Scientist: The target is V-type ATP synthase subunit F from Spirochaetota: MSNENSSISSSTILSQVAVIGDQDTVVGFKAIGFDTFILEKKEGEDPSIMANKIISILRKSYKIIYITESLYMLAENEIEQYLANKPYPILTIVPSSSSQKNIAFDSMKKLVERALGGSFF
The starting design is a 71-residue minibinder: MKLKVEIIIEDENGNETSQTLPAIYLPSYDDPELLREAMSELAIATSELVYELVKGSGAKFRVRVYPEEEN

A model of the two together, with the target as the first chain:
């Protein structure tokens, strides 16, 4: 690792970004070059299994992680305990509506549609 | 500490709409340079995400990242 990557540092930053979400959320993020992790809750599964999966991703040395709100809520205490006293990763919570409507990606599309005065996508 | 990521989109008529996302940032020490770097990196990553959502539409956008103050 050296300064020969000065012209590549913005692409290096983007490769240090990950998204954790359900399948539908992740689809919206793949075109950007972020790493993607599809995690979906299974009926009857011990909640600690999902928390451990999330923590294992946090340990991968990403600088920025986007996570759906529904997954964050499943492991909130474990995540915050892990993140305490660490500058990275910065964990950004993306709105989730997968229980009522489409994914958080779709909520951001609705923000764009409102700005543009109607359905555009 | 929480950071706020505000996404602001402007349509062709200059009307703005926005959404704000929380981001968790919990370093052990106050370091203003690390905070500024974290906010800048988060703004860059979020801007790439938003650009993908609005490309081809003619909309303009900006992303602001700032610390949330809470008592």
């Amino acid at each position: 690792m050296s300064n020969e990557n000065s012209s590549i540092s913005s692409s290096t930053i983007l490769s240090q970004v990950a998204v954790i979400g359900d399948q539908d959320t992740v689809v919206g993020f793949k075109a950007i070059g972020f790493d993607t992790f599809i995690l979906e809750k299974k009926e009857g599964e011990d909640p600690s299994i999902m928390a451990n999966k999330i923590i294992s991703i946090l340990r991968k040395s990403y600088k920025i992680i986007y996570i759906t709100e529904s997954l964050y809520m499943l492991a909130e205490n474990e995540i915050e305990q892990y993140l305490a006293n660490k500058p990275y990763p910065i964990l950004t919570i993306v709105p989730s509506s997968s229980s009522q409507k489409n994914i958080a990606f779709d909520s951001m599309k609705k923000l764009v549609e409102r700005a543009l005065g109607g359905s555009f996508f | 500490m929480k950071l706020k990521v505000e996404i602001i989109i402007e349509d062709e008529n200059g009307n703005e709409t926005s959404q704000t996302l929380p981001a968790i940032y919990l370093p052990s020490y106050d370091d203003p340079e690390l905070l500024r770097e974290a906010m800048s990196e988060l703004a860059i990553a979020t801007s790439e995400l938003v650009y993908e959502l609005v490309k081809g539409s003619g909309a303009k956008f900006r992303v602001r990242v700032y610390p949330e103050e809470e008592n």
How does it sit?

Colleague: Its second strand pairs with the target's backbone at L91 and I93, and the following loop meets target residues 83 to 87. Its helix lies against target F29, I32, I64, Y66 and M108. All structures and outcomes here are computed, with none confirmed by experiment.

Scientist: How does T17->N/L53->F affect the favourability of binding?

Colleague: It is predicted to stay about level. The larger F53 reaches target G28, F29, I32 and V112 but gives up F105, while N17 loses target A115 and only grazes R114. The starting design remains the running best.

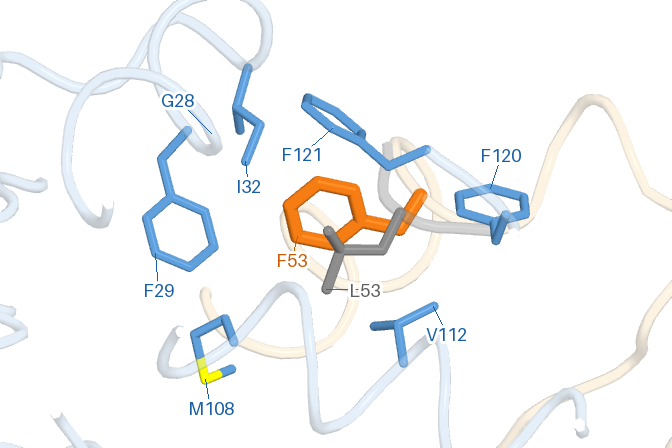
L53->F by target F29, I32 and M108, with the old side chain gray, the new orange and the target blue. Dashes in these pictures mark polar contacts in a single prediction; the description keeps to bonds found in a majority of the models.

Scientist: Briefly, what does Q19->M/T46->L do to binding?

Colleague: It severely erodes predicted binding, leaving no reliable placement. Binder Q19 originally touches target L111, and T46 hydrogen-bonds to target Y66. Leucine has no hydroxyl to offer that tyrosine, a plausible cause, though neither mutation is isolated.

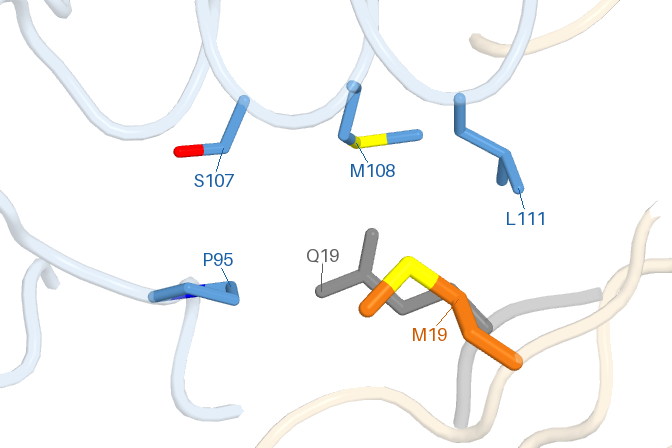
Q19->M, laid onto the earlier pose, near target P95, M108 and L111.

Scientist: Is Y25->S/L49->I an upgrade or a downgrade?

Colleague: A large predicted downgrade, and the binder shifts. S25 loses the tyrosine's contact with target P87, while I49 trades target I32 for F34 and Y66. A missing ring or a differently branched side chain could each unsettle the fit.

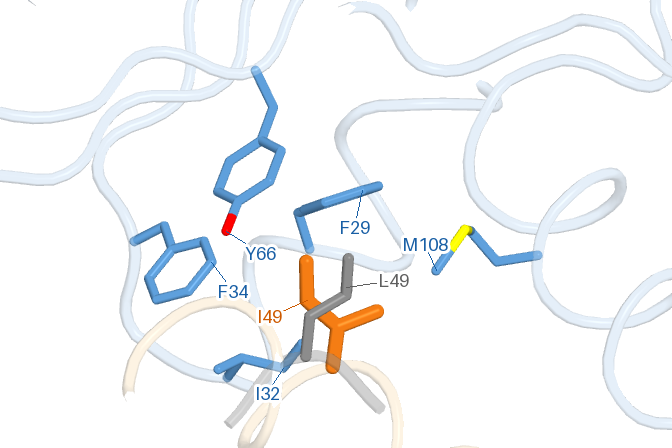
L49->I among target F29, I32, F34 and Y66.

Scientist: How's binding affected by I9->V/P22->T?

Colleague: Positively, the prediction says, making this the running best. V9 keeps target L111 but loses V112 and A115. T22 retains the backbone hydrogen bond to target I93. Threonine generally suits strands better than proline, which may help, but the contacts don't explain the gain.

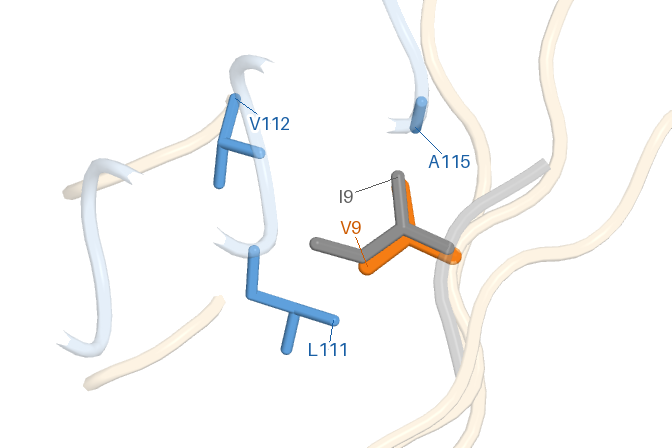
I9->V beside target L111, V112 and A115.

Scientist: On that new base, is Q19->F/I44->K/L53->F tolerated without loss of affinity?

Colleague: No, predicted affinity drops. F19 settles against target M108 and L111, and F53 against F105 and M108, where their predecessors made only glancing contacts. K44 loses a faint touch on target I13. Lysine may suit that hydrophobic neighbour poorly, or the two rings may compete around M108.

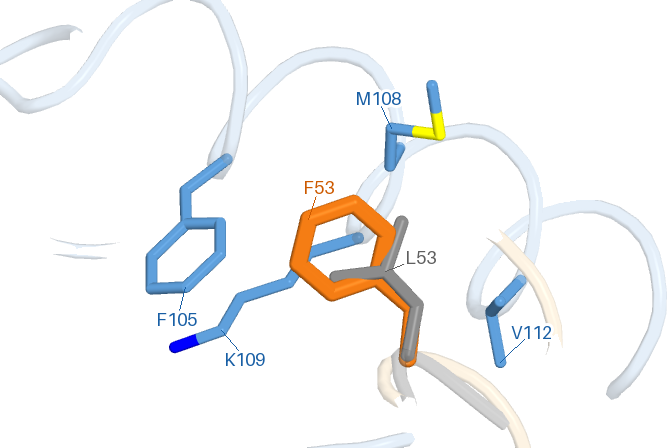
L53->F near target F105, M108 and V112.

Scientist: What happens to the favourability of binding with T17->M/E41->L/V54->D?

Colleague: It goes down in the prediction. M17 still touches target L111. L41 adds target I8 but forfeits the salt bridge to K63 and hydrogen bond to Y88. D54 largely loses valine's contact with target V112, and a charge beside that hydrophobic residue is probably costly.

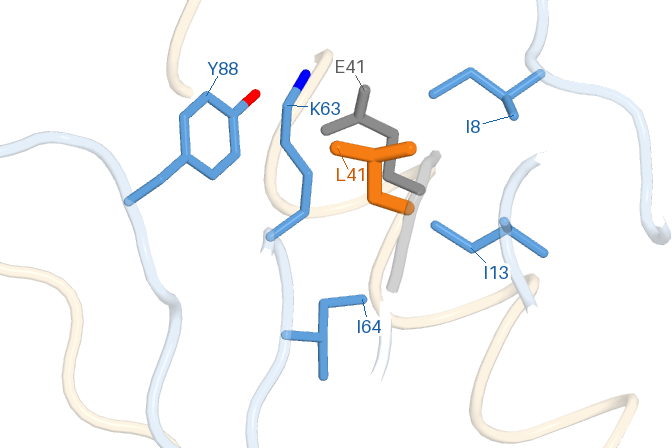
E41->L near target I8, I13, K63 and Y88.

Scientist: How does I7->Y/I24->M change binding?

Colleague: It weakens predicted binding. Y7 keeps target M108 and L111 and adds a hydrogen bond to the A104 backbone. M24 preserves the strand pairing but loses target L83, so the branched isoleucine may fill that spot better.

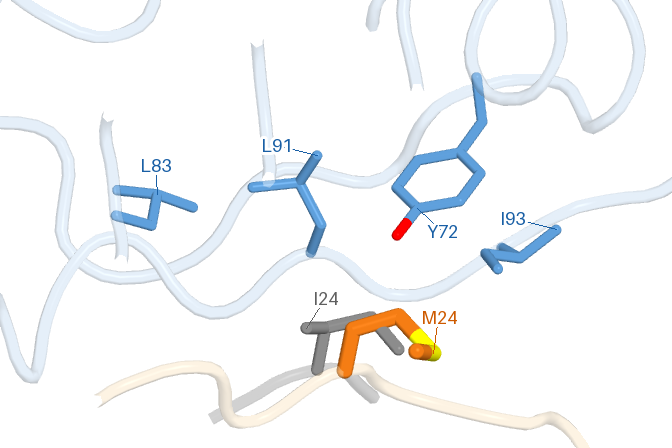
I24->M among target Y72, L83, L91 and I93.

Scientist: Would D11->N/N13->K be a step up or down?

Colleague: Neither; it is a predicted sideways move. N11 turns a faint contact with target A115 into a firmer one with a backbone hydrogen bond, to no evident benefit. Binder position 13 makes no lasting contact with either side chain.

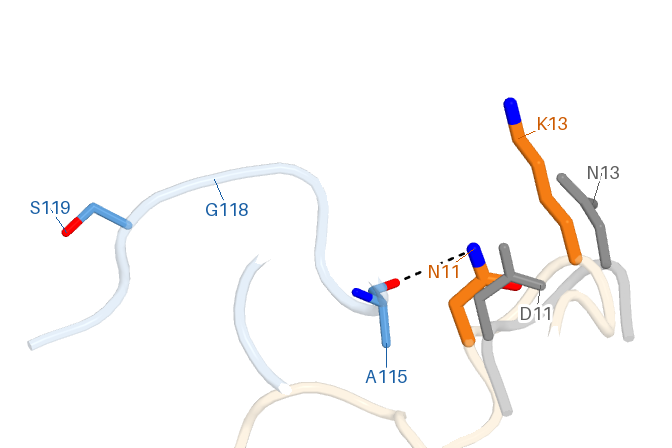
D11->N/N13->K near target A115, G118 and S119.

Scientist: How does binding respond to A23->E/E37->R/L42->F?

Colleague: Very negatively in the prediction, with no dependable bound arrangement. In the running best, A23 rests on target T92, L42 on I64, and E37 brushes K63 and Y88. Larger residues at 23 and 42 may not fit, and arginine could repel target K63.

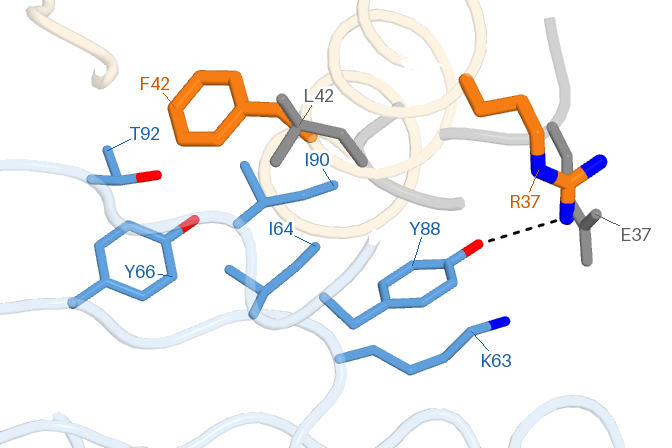
L42->F/E37->R near target K63, I64 and Y88.

Scientist: Is I44->M/L53->F tolerated?

Colleague: Yes, with predicted affinity about unchanged. M44 firms up the contact with target I13, and F53 engages target F29, F105 and M108, where leucine only skims M108 and V112. The extra contact brings no clear gain, so the variant is set aside.

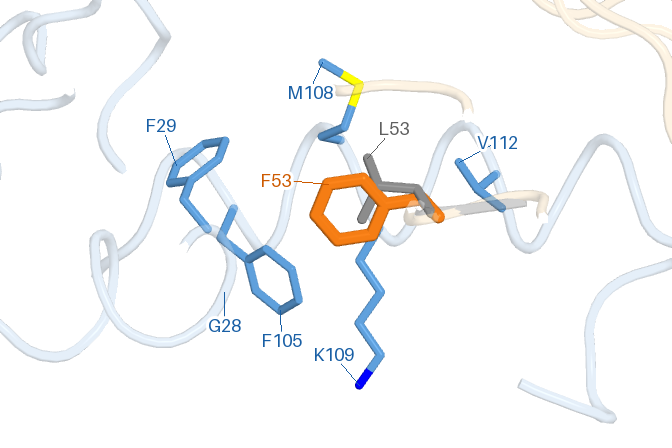
L53->F beside target F29, F105 and M108.

Scientist: How does P27->N/L49->R affect the energetics of binding?

Colleague: They are predicted to become far less favourable. N27 still meets target P87. R49 gains a salt bridge to target D106 and a hydrogen bond to the G28 backbone, but brings a charge into leucine's hydrophobic site by F29, I32 and F34, probably a poor trade. Binder L26 also loses its backbone bond to target N85.

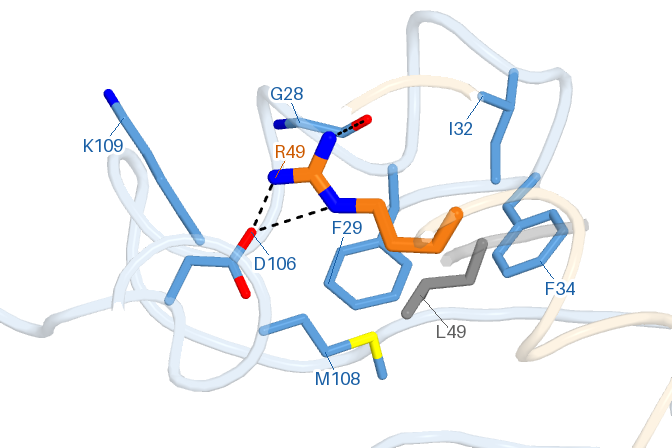
L49->R among target G28, F29, I32 and D106.

Scientist: Sum up what L21->I/A23->R/L49->F does.

Colleague: It sharply erodes predicted binding, and no trustworthy pose emerges. Binder L21 and A23 normally both lie on target T92, with L49 against F29, I32 and F34. Arginine and phenylalanine may overfill those sites, though the three mutations can't be separated.

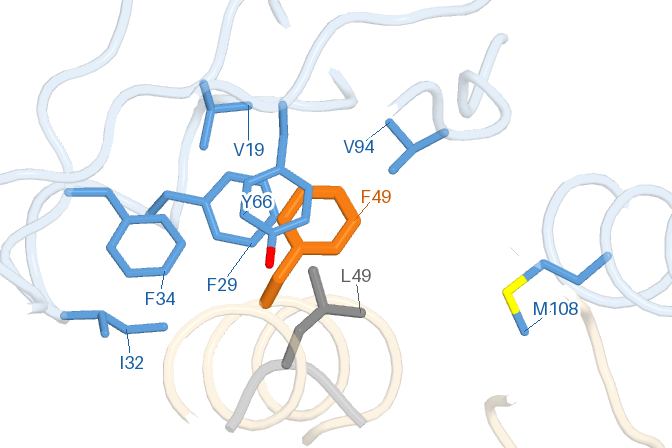
L49->F near target F29, I32, F34 and Y66.

Scientist: Upgrade or downgrade for V9->F/S18->E/E41->Y?

Colleague: A predicted downgrade. F9 swaps target L111 for V112 and A115, and position 18 stays clear of the target. Y41 lies against target I13, K63 and Y88 without glutamate's salt bridge or hydrogen bond. Either ring may be an awkward fit.

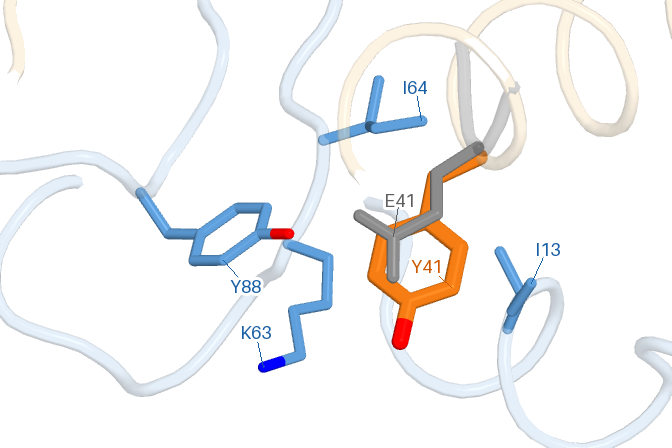
E41->Y beside target I13, K63 and Y88.

Scientist: How's binding affected by Y25->R/L26->A?

Colleague: Negatively, by prediction. R25 only grazes target P87, whereas tyrosine covers P87 and I90. A26 touches target K86 but loses L83, A84 and the backbone bonds to N85 and K86. Neighbouring binder residues lose contacts too, suggesting the whole loop loosens.

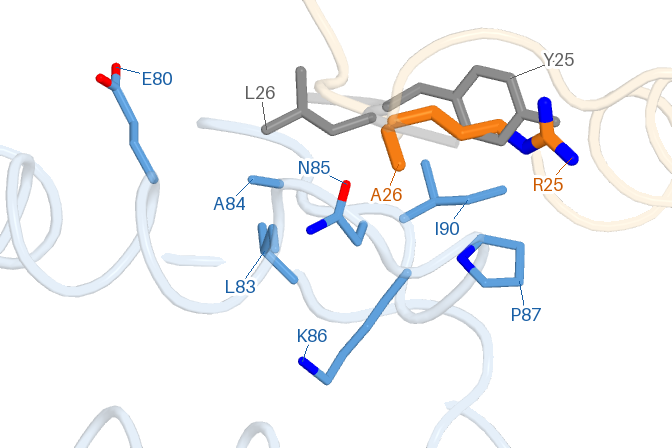
L26->A/Y25->R along target L83, N85, K86 and P87.

Scientist: Does affinity survive D11->N/E41->D?

Colleague: Yes, it is expected to stay much the same. N11 again hydrogen-bonds to the target's A115 backbone. The shorter D41 keeps target I13 and the K63 salt bridge but loses Y88, apparently without net cost. The running best stands.

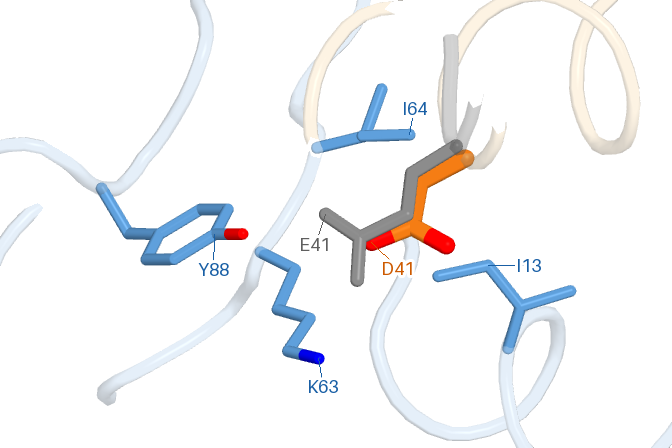
E41->D near target I13, K63 and Y88.

Scientist: How does the favourability of binding change with Q19->F/L26->G/E41->M?

Colleague: It is predicted to go up, giving a new running best. F19 replaces glutamine's glancing contacts with packing against target L111 and V112. G26 sheds leucine's contacts but keeps the backbone bond to target N85, and binder P27 gains target K86. M41 retains target I13 and Y88 without the salt bridge, which therefore looks dispensable. Better hydrophobic packing and a more flexible loop may both contribute.

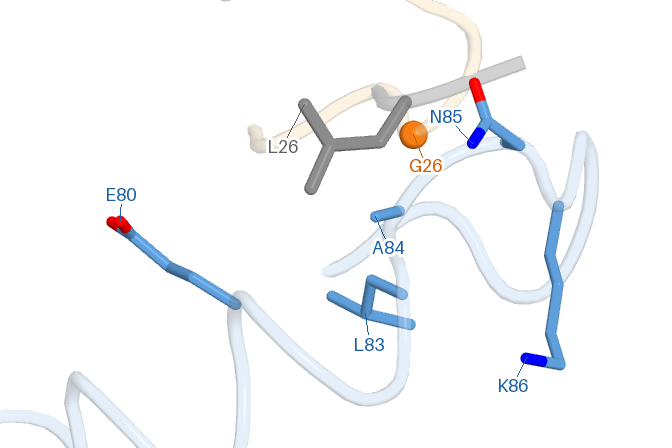
L26->G beside target L83, A84, N85 and K86.

Scientist: From there, what does Y25->S/I44->K/L53->F do to binding?

Colleague: It reduces predicted binding. S25 scarcely reaches target P87, K44 keeps I13 but loses S10, and F53 trades K109 and V112 for F29 and F105. Binder G26 also loses its bond to target N85. Since L53->F appears in two neutral variants, the other mutations are likelier culprits.

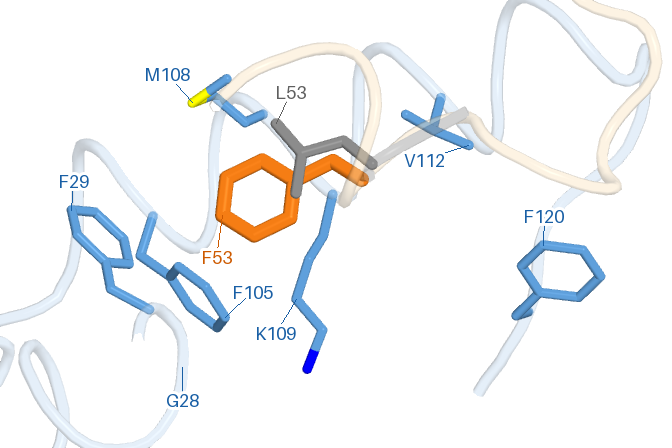
L53->F among target F29, F105, M108 and V112.

Scientist: On this running best, is Y25->S/L49->I an upgrade or a downgrade?

Colleague: A predicted downgrade, milder than on the starting design. I49 keeps target F29, I32 and M108 and adds F34 and Y66, yet S25 loses P87. The bond between binder G26 and target N85 disappears again, hinting that Y25 steadies the loop.

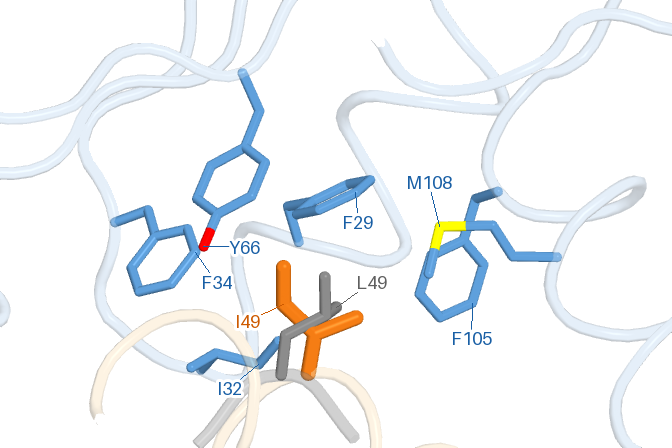
L49->I beside target F29, I32, F34 and Y66.

Scientist: Which design is best overall?

Colleague: The one carrying I9->V/Q19->F/P22->T/L26->G/E41->M. Its predicted binding is far better than the starting design's, and its modelled interface is confident: MKLKVEIIVEDENGNETSFTLTAIYGPSYDDPELLREAMSMLAIATSELVYELVKGSGAKFRVRVYPEEEN

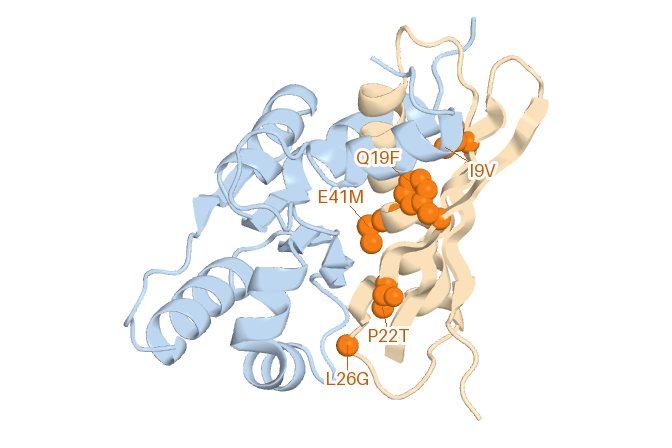
The final complex, with the target pale blue, the binder pale orange and the side chains that differ from the start as orange spheres.

Scientist: So what does this target want from a binder?

Colleague: The predictions favour a strand that pairs with target I93 and L91 through binder T22 and I24, with a small A23 over target T92. They favour Y25's ring on target P87, followed by a loop that holds the backbone bond to N85. On the binder's helix, they favour leucines at 42 and 49, against target I64 and the F29/I32 patch, and T46's hydroxyl for target Y66. Hydrophobic F19 by target L111 and V112, and M41 by I13 and Y88, suit the best design.

They argue against charges at binder positions 23, 49 and 54, lysine at 44, extra bulk at 42 or 49, and losing Y25. Additional contacts, such as those from N11 or F53, don't by themselves improve predicted binding. Every variant combines mutations, so these preferences for single positions remain inferences.